The target is the flagellar protein FliT from unclassified Candidatus Arthromitus.

Target sequence: MEELVYNQLKIFKDLTMRIIDAVNFEDTELVLDLMDERQIILNELDGCDKDVLIKCANDLDIIKMDLLLESLMKNKISDIYNEIKNISRERKTVQAYNNNNSSNYSAFVYEV

Starting binder sequence: MSEEEERLRKRLFALALAGLLAMGQGGRFRKLLGIEVSSFDDAVSFLASTFFGDEELYEEIKEAYEEYEEELEEEQ

Predicted structure:
Amino acid sequence: MEELVYNQLKIFKDLTMRIIDAVNFEDTELVLDLMDERQIILNELDGCDKDVLIKCANDLDIIKMDLLLESLMKNKISDIYNEIKNISRERKTVQAYNNNNSSNYSAFVYEV
Amino acid sequence: MSEEEERLRKRLFALALAGLLAMGQGGRFRKLLGIEVSSFDDAVSFLASTFFGDEELYEEIKEAYEEYEEELEEEQ
């Protein structure tokens, strides 16, 4: 029982490491495929002795690895959204200048 | 909307959906262990706070996630 749980959690950890790598390359289709494999393991562990699960998870340090994945995902999502906001802000600034007929501000306008 | 902005929004949507699903699965794993959790609710709260003021994008991601979760439950 304990050896079976340990081996399954080892695979879960290996899958998590592969997901982290896939996130860095933004291969979201691979991320989803690997998550499906993690789910199969979770389903197999359902009903196992909680004390055994906790011991094995601690031995493998899985919680830290999973939290690392979450942090990586959050950072990537935030970075992309901030880039979108920057582009949108720049467009609105140009729109405001055009609406105000700011042609009198020659320092803004490049003649090319 | 520029072509660059549109491509970034598509990247963001795919990554946000994958991230929400990954955080939810991580929460289910920690729940299995009986550990006090930042739960699946923390992932949803992250999206809500991150996309505050962009309600359309937030709703699209949330709807895609809920549809995926329904398919998982039907297959169990």

All structures and binding outcomes here are computational predictions, not measurements.

## Step 1: binder positions 19 and 46

The binder gets tyrosine in place of Gly19, which only grazes target Met73, and tryptophan in place of Phe46, which rests on target Lys74 and Ile77. Relative to the starting design, this variant is predicted to bind better, and it becomes the running best.

Tyr19 lies against target Met73, Lys74 and Ile77, and Trp46 keeps the phenylalanine's partners. Elsewhere, binder Arg28 gains target Leu42 and Asn43. The added aromatic bulk plausibly buries more nonpolar surface, though the two mutations cannot be credited separately.

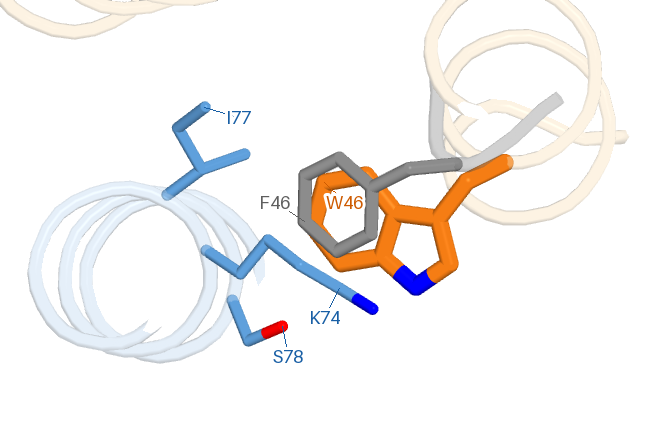
Tryptophan (orange) in place of binder Phe46 (gray), with target Lys74, Ile77 and Ser78 (blue). Dashes in these pictures mark polar contacts in a single prediction; some don't hold up in repeat predictions, and the text doesn't count them.

## Step 2: binder positions 32 and 73

This step puts glutamine in place of Leu32, which sits loosely near target Leu42, Leu45 and Leu53, and glycine in place of Glu73, a loop residue with no lasting target contact. In this variant, the predicted interaction is roughly preserved, and the running best stays.

Gln32 hydrogen-bonds to the backbone of target Leu45 and leans on Leu53. The leucine may contribute too little for a polar replacement to matter.

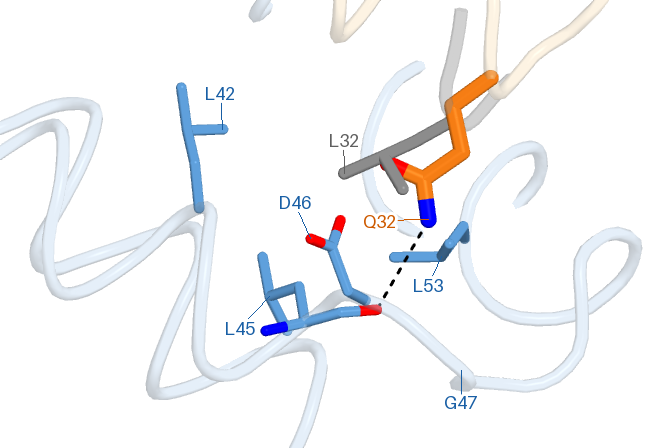
Glutamine in place of binder Leu32, with target Leu42, Leu45, Asp46 and Leu53.

## Step 3: binder positions 11 and 29

The mutations are asparagine in place of Arg11, which forms a salt bridge with target Glu26, and serine in place of Phe29, which nestles among target Leu9, Leu42, Ala57, Ile62 and Ile63. Given both, the binder is expected to bind worse, so neither is kept.

Asn11 touches target Thr28, and Ser29 hydrogen-bonds to target Asp66, which loses its salt bridge with binder Arg30. Emptying a hydrophobic pocket and breaking charge pairs could each explain the decline.

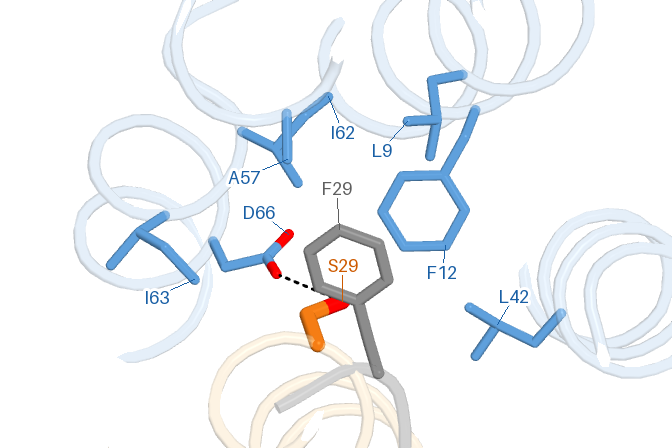
Serine in place of binder Phe29, with target Leu9, Leu42, Ile62 and Asp66.

## Step 4: binder positions 8 and 15

Alanine goes in place of both Leu8, which contacts target Ile80, Glu83 and Ile84, and Leu15, which contacts target Met73, Lys76 and Ile77. Relative to the running best, the variant is predicted to bind about the same, and the leucines stay.

Ala8 retains only target Ile84, and Ala15 hardly reaches the target. Binder Arg11 picks up target Ile80 and a salt bridge with Glu83, which may offset the lost packing.

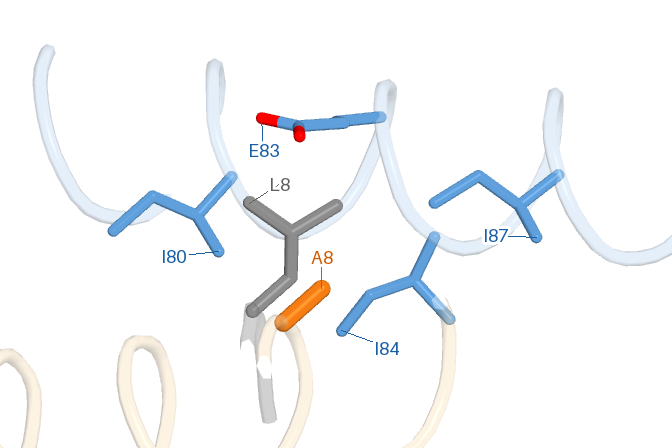
Alanine in place of binder Leu8, with target Ile80, Glu83, Ile84 and Ile87.

## Step 5: binder positions 26 and 73

The binder takes arginine in place of Gly26, which is in faint contact with target Arg38 and Asp66, and glycine in place of Glu73, which has no steady partner. In this variant, the predicted interaction is strengthened, and both mutations join the running best.

Arg26 forms salt bridges with target Asp66 and Glu70, while binder Arg30 gives up Glu70. Gly73 stays off the interface and brought no evident gain in step 2, so a positive side chain reaching this acidic patch is the likelier cause.

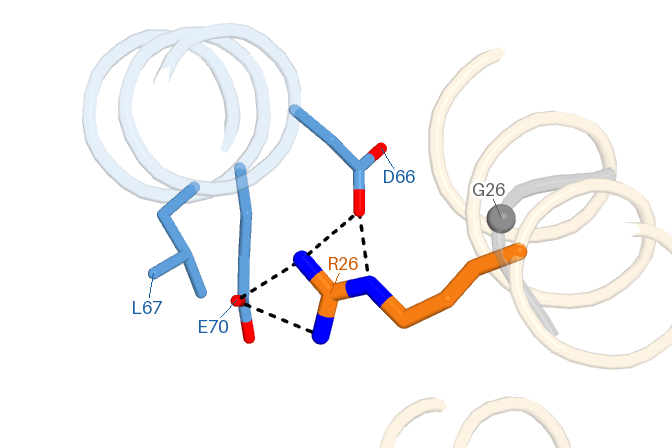
Arginine in place of binder Gly26, with target Asp66, Leu67 and Glu70.

## Step 6: binder positions 18 and 19

This step tries methionine in place of Ala18, which skims target Val31, Leu32, Met35 and Met73, and asparagine in place of Tyr19, which covers target Met73, Lys74 and Ile77. With these mutations, the binder is expected to bind far worse, and both are dropped.

Met18 presses on target Thr28 and Val31, Asn19 loses target Lys74, and binder Ala14, Leu15 and Leu17 all shed contacts. A small polar amide is presumably a poor substitute for the ring, and the methionine may crowd its neighbors off the target.

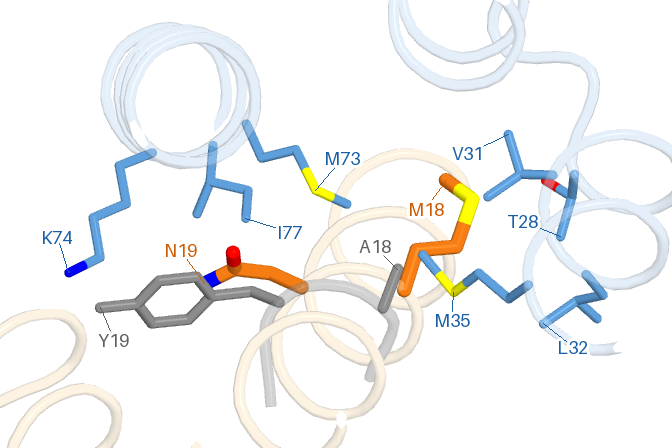
Methionine in place of binder Ala18 and asparagine in place of Tyr19, with target Thr28, Val31, Met73, Lys74 and Ile77.

## Step 7: binder positions 29 and 33

The variant has leucine in place of Phe29, which sits among target Leu9, Leu42, Ala57 and Ile62, and methionine in place of Leu33, which meets target Leu53 and Ile54. Relative to the running best, it is predicted to bind about the same and is not adopted.

Leu29 contacts target Phe12 and Leu42, and Met33 keeps the old partners. This hydrophobic region seems to accept some other nonpolar shapes.

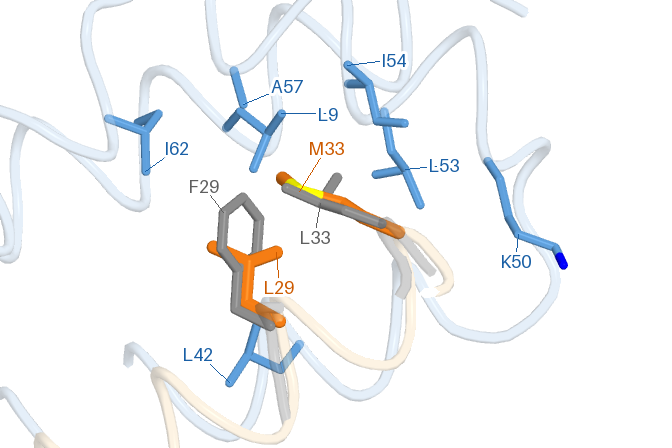
Leucine in place of binder Phe29 and methionine in place of Leu33, with target Leu9, Leu42, Leu53 and Ile54.

## Step 8: binder positions 32 and 33

Glutamine in place of Leu32, a loose neighbor of target Leu45 and Leu53, is paired with methionine in place of Leu33, which rests on target Leu53 and Ile54. In this variant, the modelled interaction is essentially preserved, leaving the running best unchanged.

Gln32 again hydrogen-bonds to the backbone of target Leu45, and Met33 touches target Ile54 and Ala57. As in steps 2 and 7, both appear tolerated without adding much.

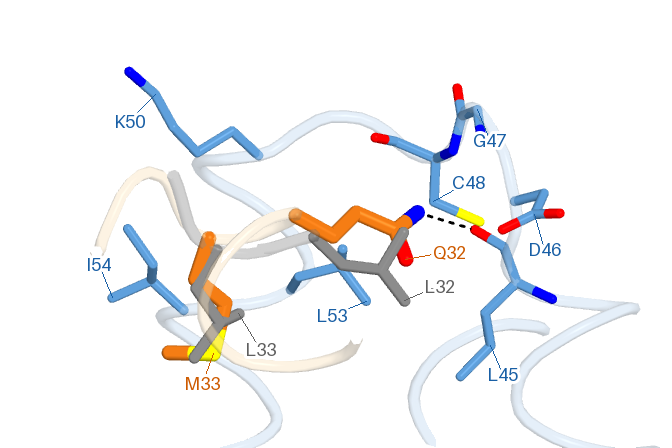
Glutamine in place of binder Leu32 and methionine in place of Leu33, with target Leu45, Leu53 and Ile54.

## Step 9: binder positions 18 and 46

The mutations are glutamate in place of Ala18, which brushes target Val31, Leu32, Met35 and Met73, and tyrosine in place of Trp46, which lies on target Lys74 and Ile77. If the binder is given both, it is expected to bind worse, so the running best stands.

Glu18 hydrogen-bonds to target Thr28 and touches Val31. Tyr46 hydrogen-bonds to the backbone of target Lys74 but leaves Ile77. The new bonds may not repay that lost packing or the cost of placing a charge in nonpolar surroundings.

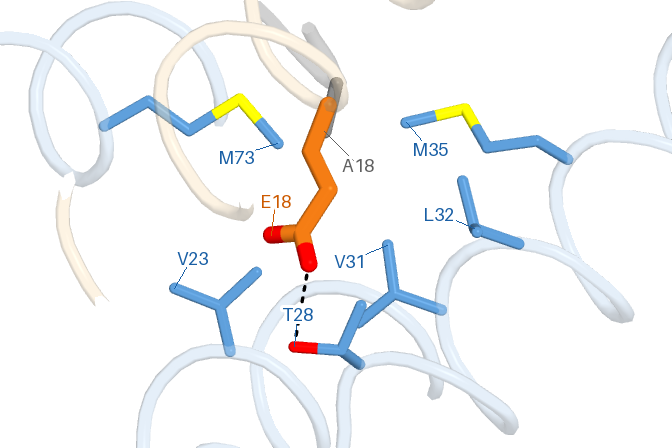
Glutamate in place of binder Ala18, with target Thr28, Val31, Leu32 and Met35.

## Step 10: binder positions 19 and 29

This step puts phenylalanine in place of Tyr19, which contacts target Met73, Lys74 and Ile77, and leucine in place of Phe29, which contacts target Leu9, Leu42, Ala57 and Ile62. Relative to the running best, the variant is predicted to bind worse and is set aside.

Phe19 keeps the tyrosine's partners, and Leu29 sits as it did in step 7, where it was tolerated. That points toward the missing hydroxyl, although the contacts do not show why it would matter.

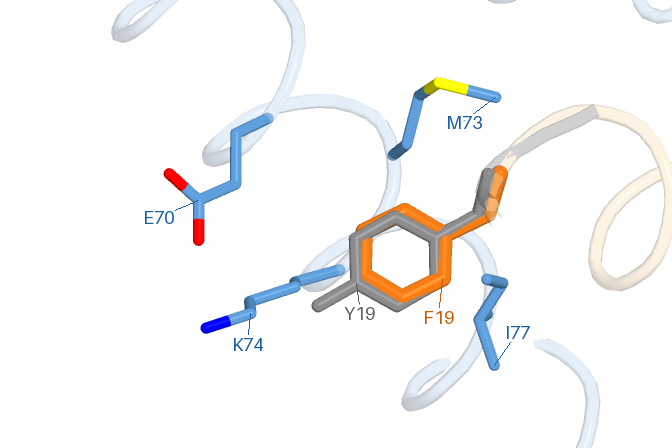
Phenylalanine in place of binder Tyr19, with target Glu70, Met73, Lys74 and Ile77.

## Step 11: binder positions 9 and 28

The binder gets lysine in place of Arg9, which leans on target Ile84, and methionine in place of Arg28, which lies along target Leu42 and hydrogen-bonds to Asn43. In this variant, the predicted interaction is weakened, and both arginines stay.

Lys9 scarcely reaches target Ile84, while Met28 keeps the packing but not the hydrogen bond. Arginine's reach, its polar tip or both may be what is missed.

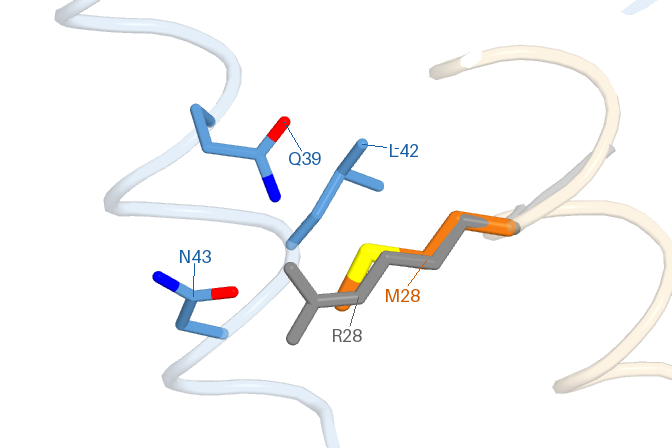
Methionine in place of binder Arg28, with target Gln39, Leu42 and Asn43.

## Step 12: binder positions 30 and 33

Histidine goes in place of Arg30, which touches target Ile63 and pairs with Asp66, and glutamate in place of Leu33, which meets target Leu53 and Ile54. Given these mutations, the binder is expected to bind worse, and neither is carried forward.

Neither new residue holds a steady target contact. Histidine is shorter and mostly uncharged, and glutamate is ill suited to an oily surface, so both may contribute.

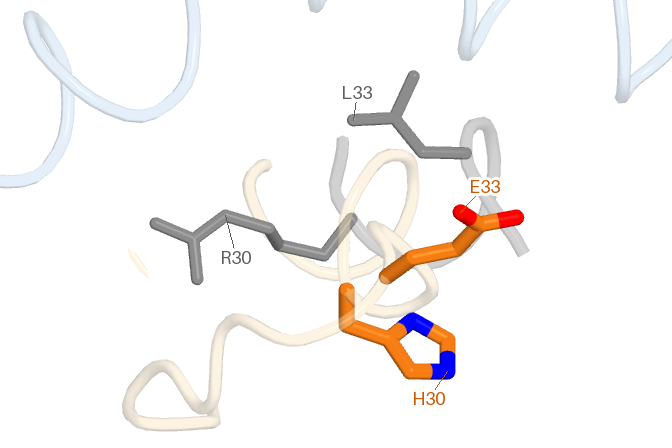
Histidine in place of binder Arg30 and glutamate in place of Leu33, with the old binder overlaid on the new pose.

## Step 13: binder positions 12 and 51

The variant carries tyrosine in place of Leu12, which fits among target Ile77, Ile80, Tyr81 and Ile84, and leucine in place of Phe51, which rests on target Ile77 and Tyr81. Relative to the running best, it is predicted to bind worse and is not kept.

Tyr12 retains only target Ile77 and Ile80. Leu51 just grazes target Tyr81, and binder Leu57 loses it. The hydrophobic cluster around that target tyrosine appears to loosen.

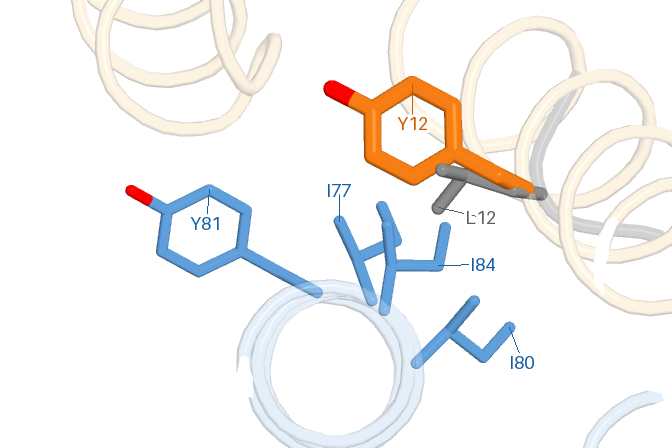
Tyrosine in place of binder Leu12, with target Ile77, Ile80, Tyr81 and Ile84.

## Step 14: binder positions 12 and 54

Tyrosine in place of Leu12, the partner of target Ile77, Ile80, Tyr81 and Ile84, now comes with tryptophan in place of Asp54, a loop residue hydrogen-bonded to target Tyr81. In this variant, the modelled interaction is weakened, and the running best remains.

Trp54 lies on target Tyr81 and Ile84, but the hydrogen bond is gone and Tyr12 holds only target Ile77. Together with step 13, this suggests that tyrosine fits position 12 poorly, though neither step tests it alone.

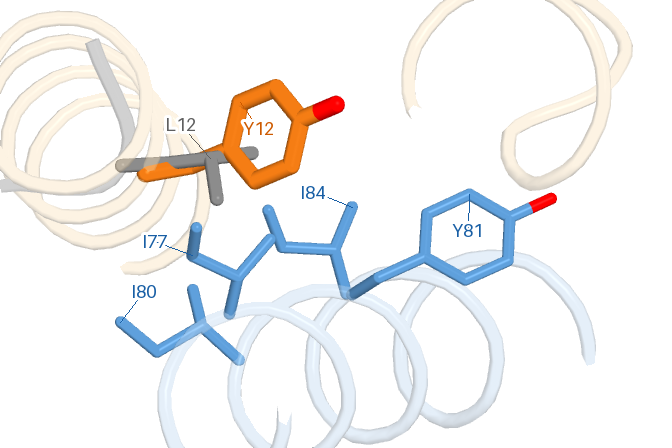
Tyrosine in place of binder Leu12, shown beside target Ile77, Ile80, Tyr81 and Ile84.

## Step 15: binder positions 19 and 22

This step tries methionine in place of Tyr19, which covers target Met73, Lys74 and Ile77, and aspartate in place of Ala22, which touches target Met35. If the binder is given both, it is expected to bind far worse, so both are discarded.

Met19 keeps the same partners, while Asp22 contacts target Met35, Leu69 and Met73 and forms a salt bridge with Arg38. These contacts alone do not explain the drop. Burying a carboxylate among nonpolar residues may be costly, as may losing the ring at position 19.

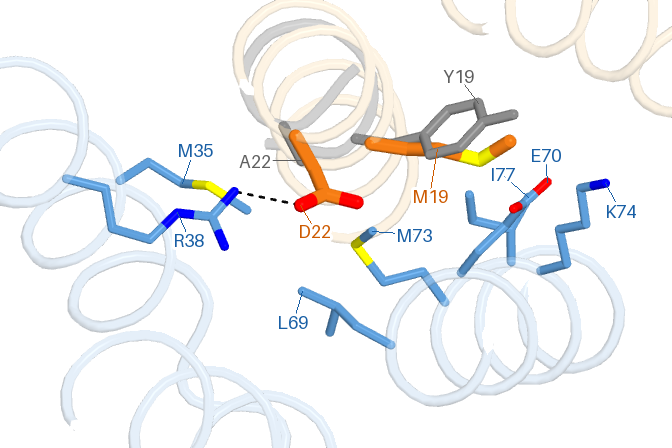
Methionine in place of binder Tyr19 and aspartate in place of Ala22, with target Met35, Arg38, Leu69, Met73 and Ile77.

## Step 16: binder positions 26 and 28

The mutations are histidine in place of Arg26, which pairs with target Asp66 and Glu70, and isoleucine in place of Arg28, which contacts target Leu42 and Asn43. Relative to the running best, the variant is predicted to bind worse and is not adopted.

His26 hydrogen-bonds to target Asp66, but the salt bridges from binder positions 26 and 30 disappear, and Ile28 loses target Asn43. The combined loss of polar interactions is a plausible cause.

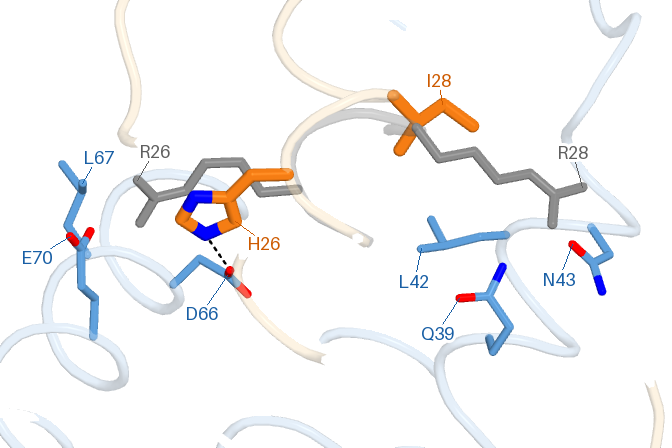
Histidine in place of binder Arg26 and isoleucine in place of Arg28, with target Leu42, Asn43, Asp66 and Glu70.

## Step 17: binder positions 33 and 47

The binder takes phenylalanine in place of Leu33, which meets target Leu53 and Ile54, and valine in place of Leu47, which reaches target Ile77 from the second helix. In this variant, the predicted interaction is weakened, and both leucines stay.

Phe33 contacts target Leu9, Leu53 and Ala57, while binder Phe29 loses target Ala57 and binder Arg30 loses its salt bridge. Val47 has no steady partner. The ring may disturb its neighbors, and valine may be too short.

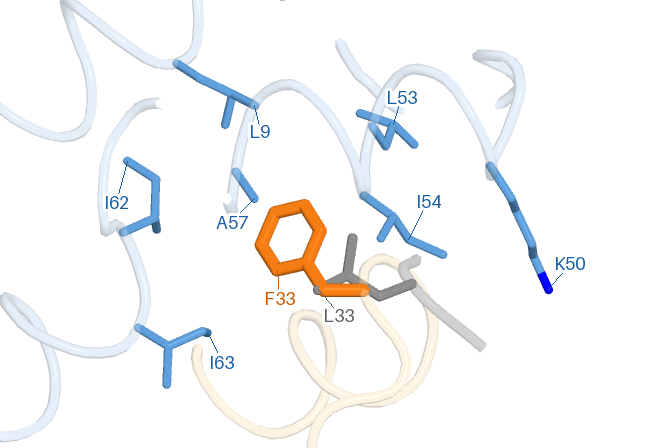
Phenylalanine in place of binder Leu33, with target Leu9, Leu53, Ile54 and Ala57.

## Step 18: binder positions 22 and 26

Glutamine goes in place of Ala22, which touches target Met35, and valine in place of Arg26, which pairs with target Asp66 and Glu70. Given both, the binder is expected to bind about as well as before, and the running best is unchanged.

Gln22 lies against target Met35, Leu69 and Met73 and hydrogen-bonds to Arg38. Val26 still touches target Asp66, but the salt bridges from binder positions 26 and 30 are lost. Either the uncharged glutamine compensates, or those bridges matter less than they appear to.

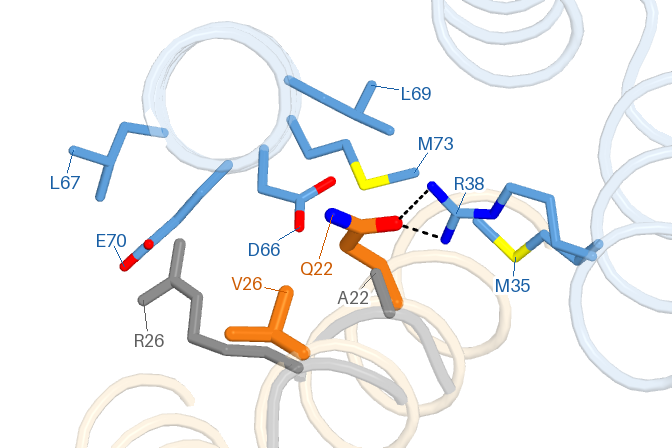
Glutamine in place of binder Ala22 and valine in place of Arg26, with target Met35, Arg38, Asp66 and Glu70.

## The best design and what the predictions favor

The best design is the one from step 5, carrying Tyr19, Arg26, Trp46 and Gly73. It is predicted to bind far better than the starting design, with a confidently modelled interface.

Final binder sequence: MSEEEERLRKRLFALALAYLLAMGQRGRFRKLLGIEVSSFDDAVSWLASTFFGDEELYEEIKEAYEEYEEELGEEQ

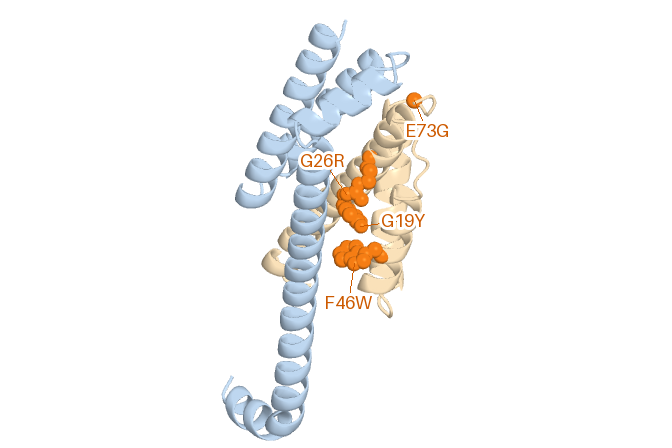
The final complex, with the target in pale blue, the binder in pale orange and side chains that differ from the start as orange spheres.

Because mutations come in pairs, preferences at single positions are inferences. The predictions favor broad nonpolar coverage of the target helix from Met73 to Ile84, with tyrosine at binder position 19 and tryptophan at 46, supported by binder Leu12, Leu47 and Phe51. The patch around target Leu42, Leu53 and Ile54 suits phenylalanine, or possibly leucine, at binder position 29 and leucine or methionine at 33.

For polar contacts, the predictions favor arginines at binder positions 26 and 30, facing the acidic patch at target Asp66 and Glu70, and at 28, facing target Asn43. Valine at 26 is tolerated alongside glutamine at 22, and binder positions 8, 15, 32 and 73 look permissive.

The predictions disfavor variants that replace binder Tyr19, put acidic side chains against nonpolar surfaces at 18, 22 or 33, or shrink 29 to serine. Methionine at 18, tyrosine at 12 and phenylalanine at 33 also look best avoided, even where they add contacts.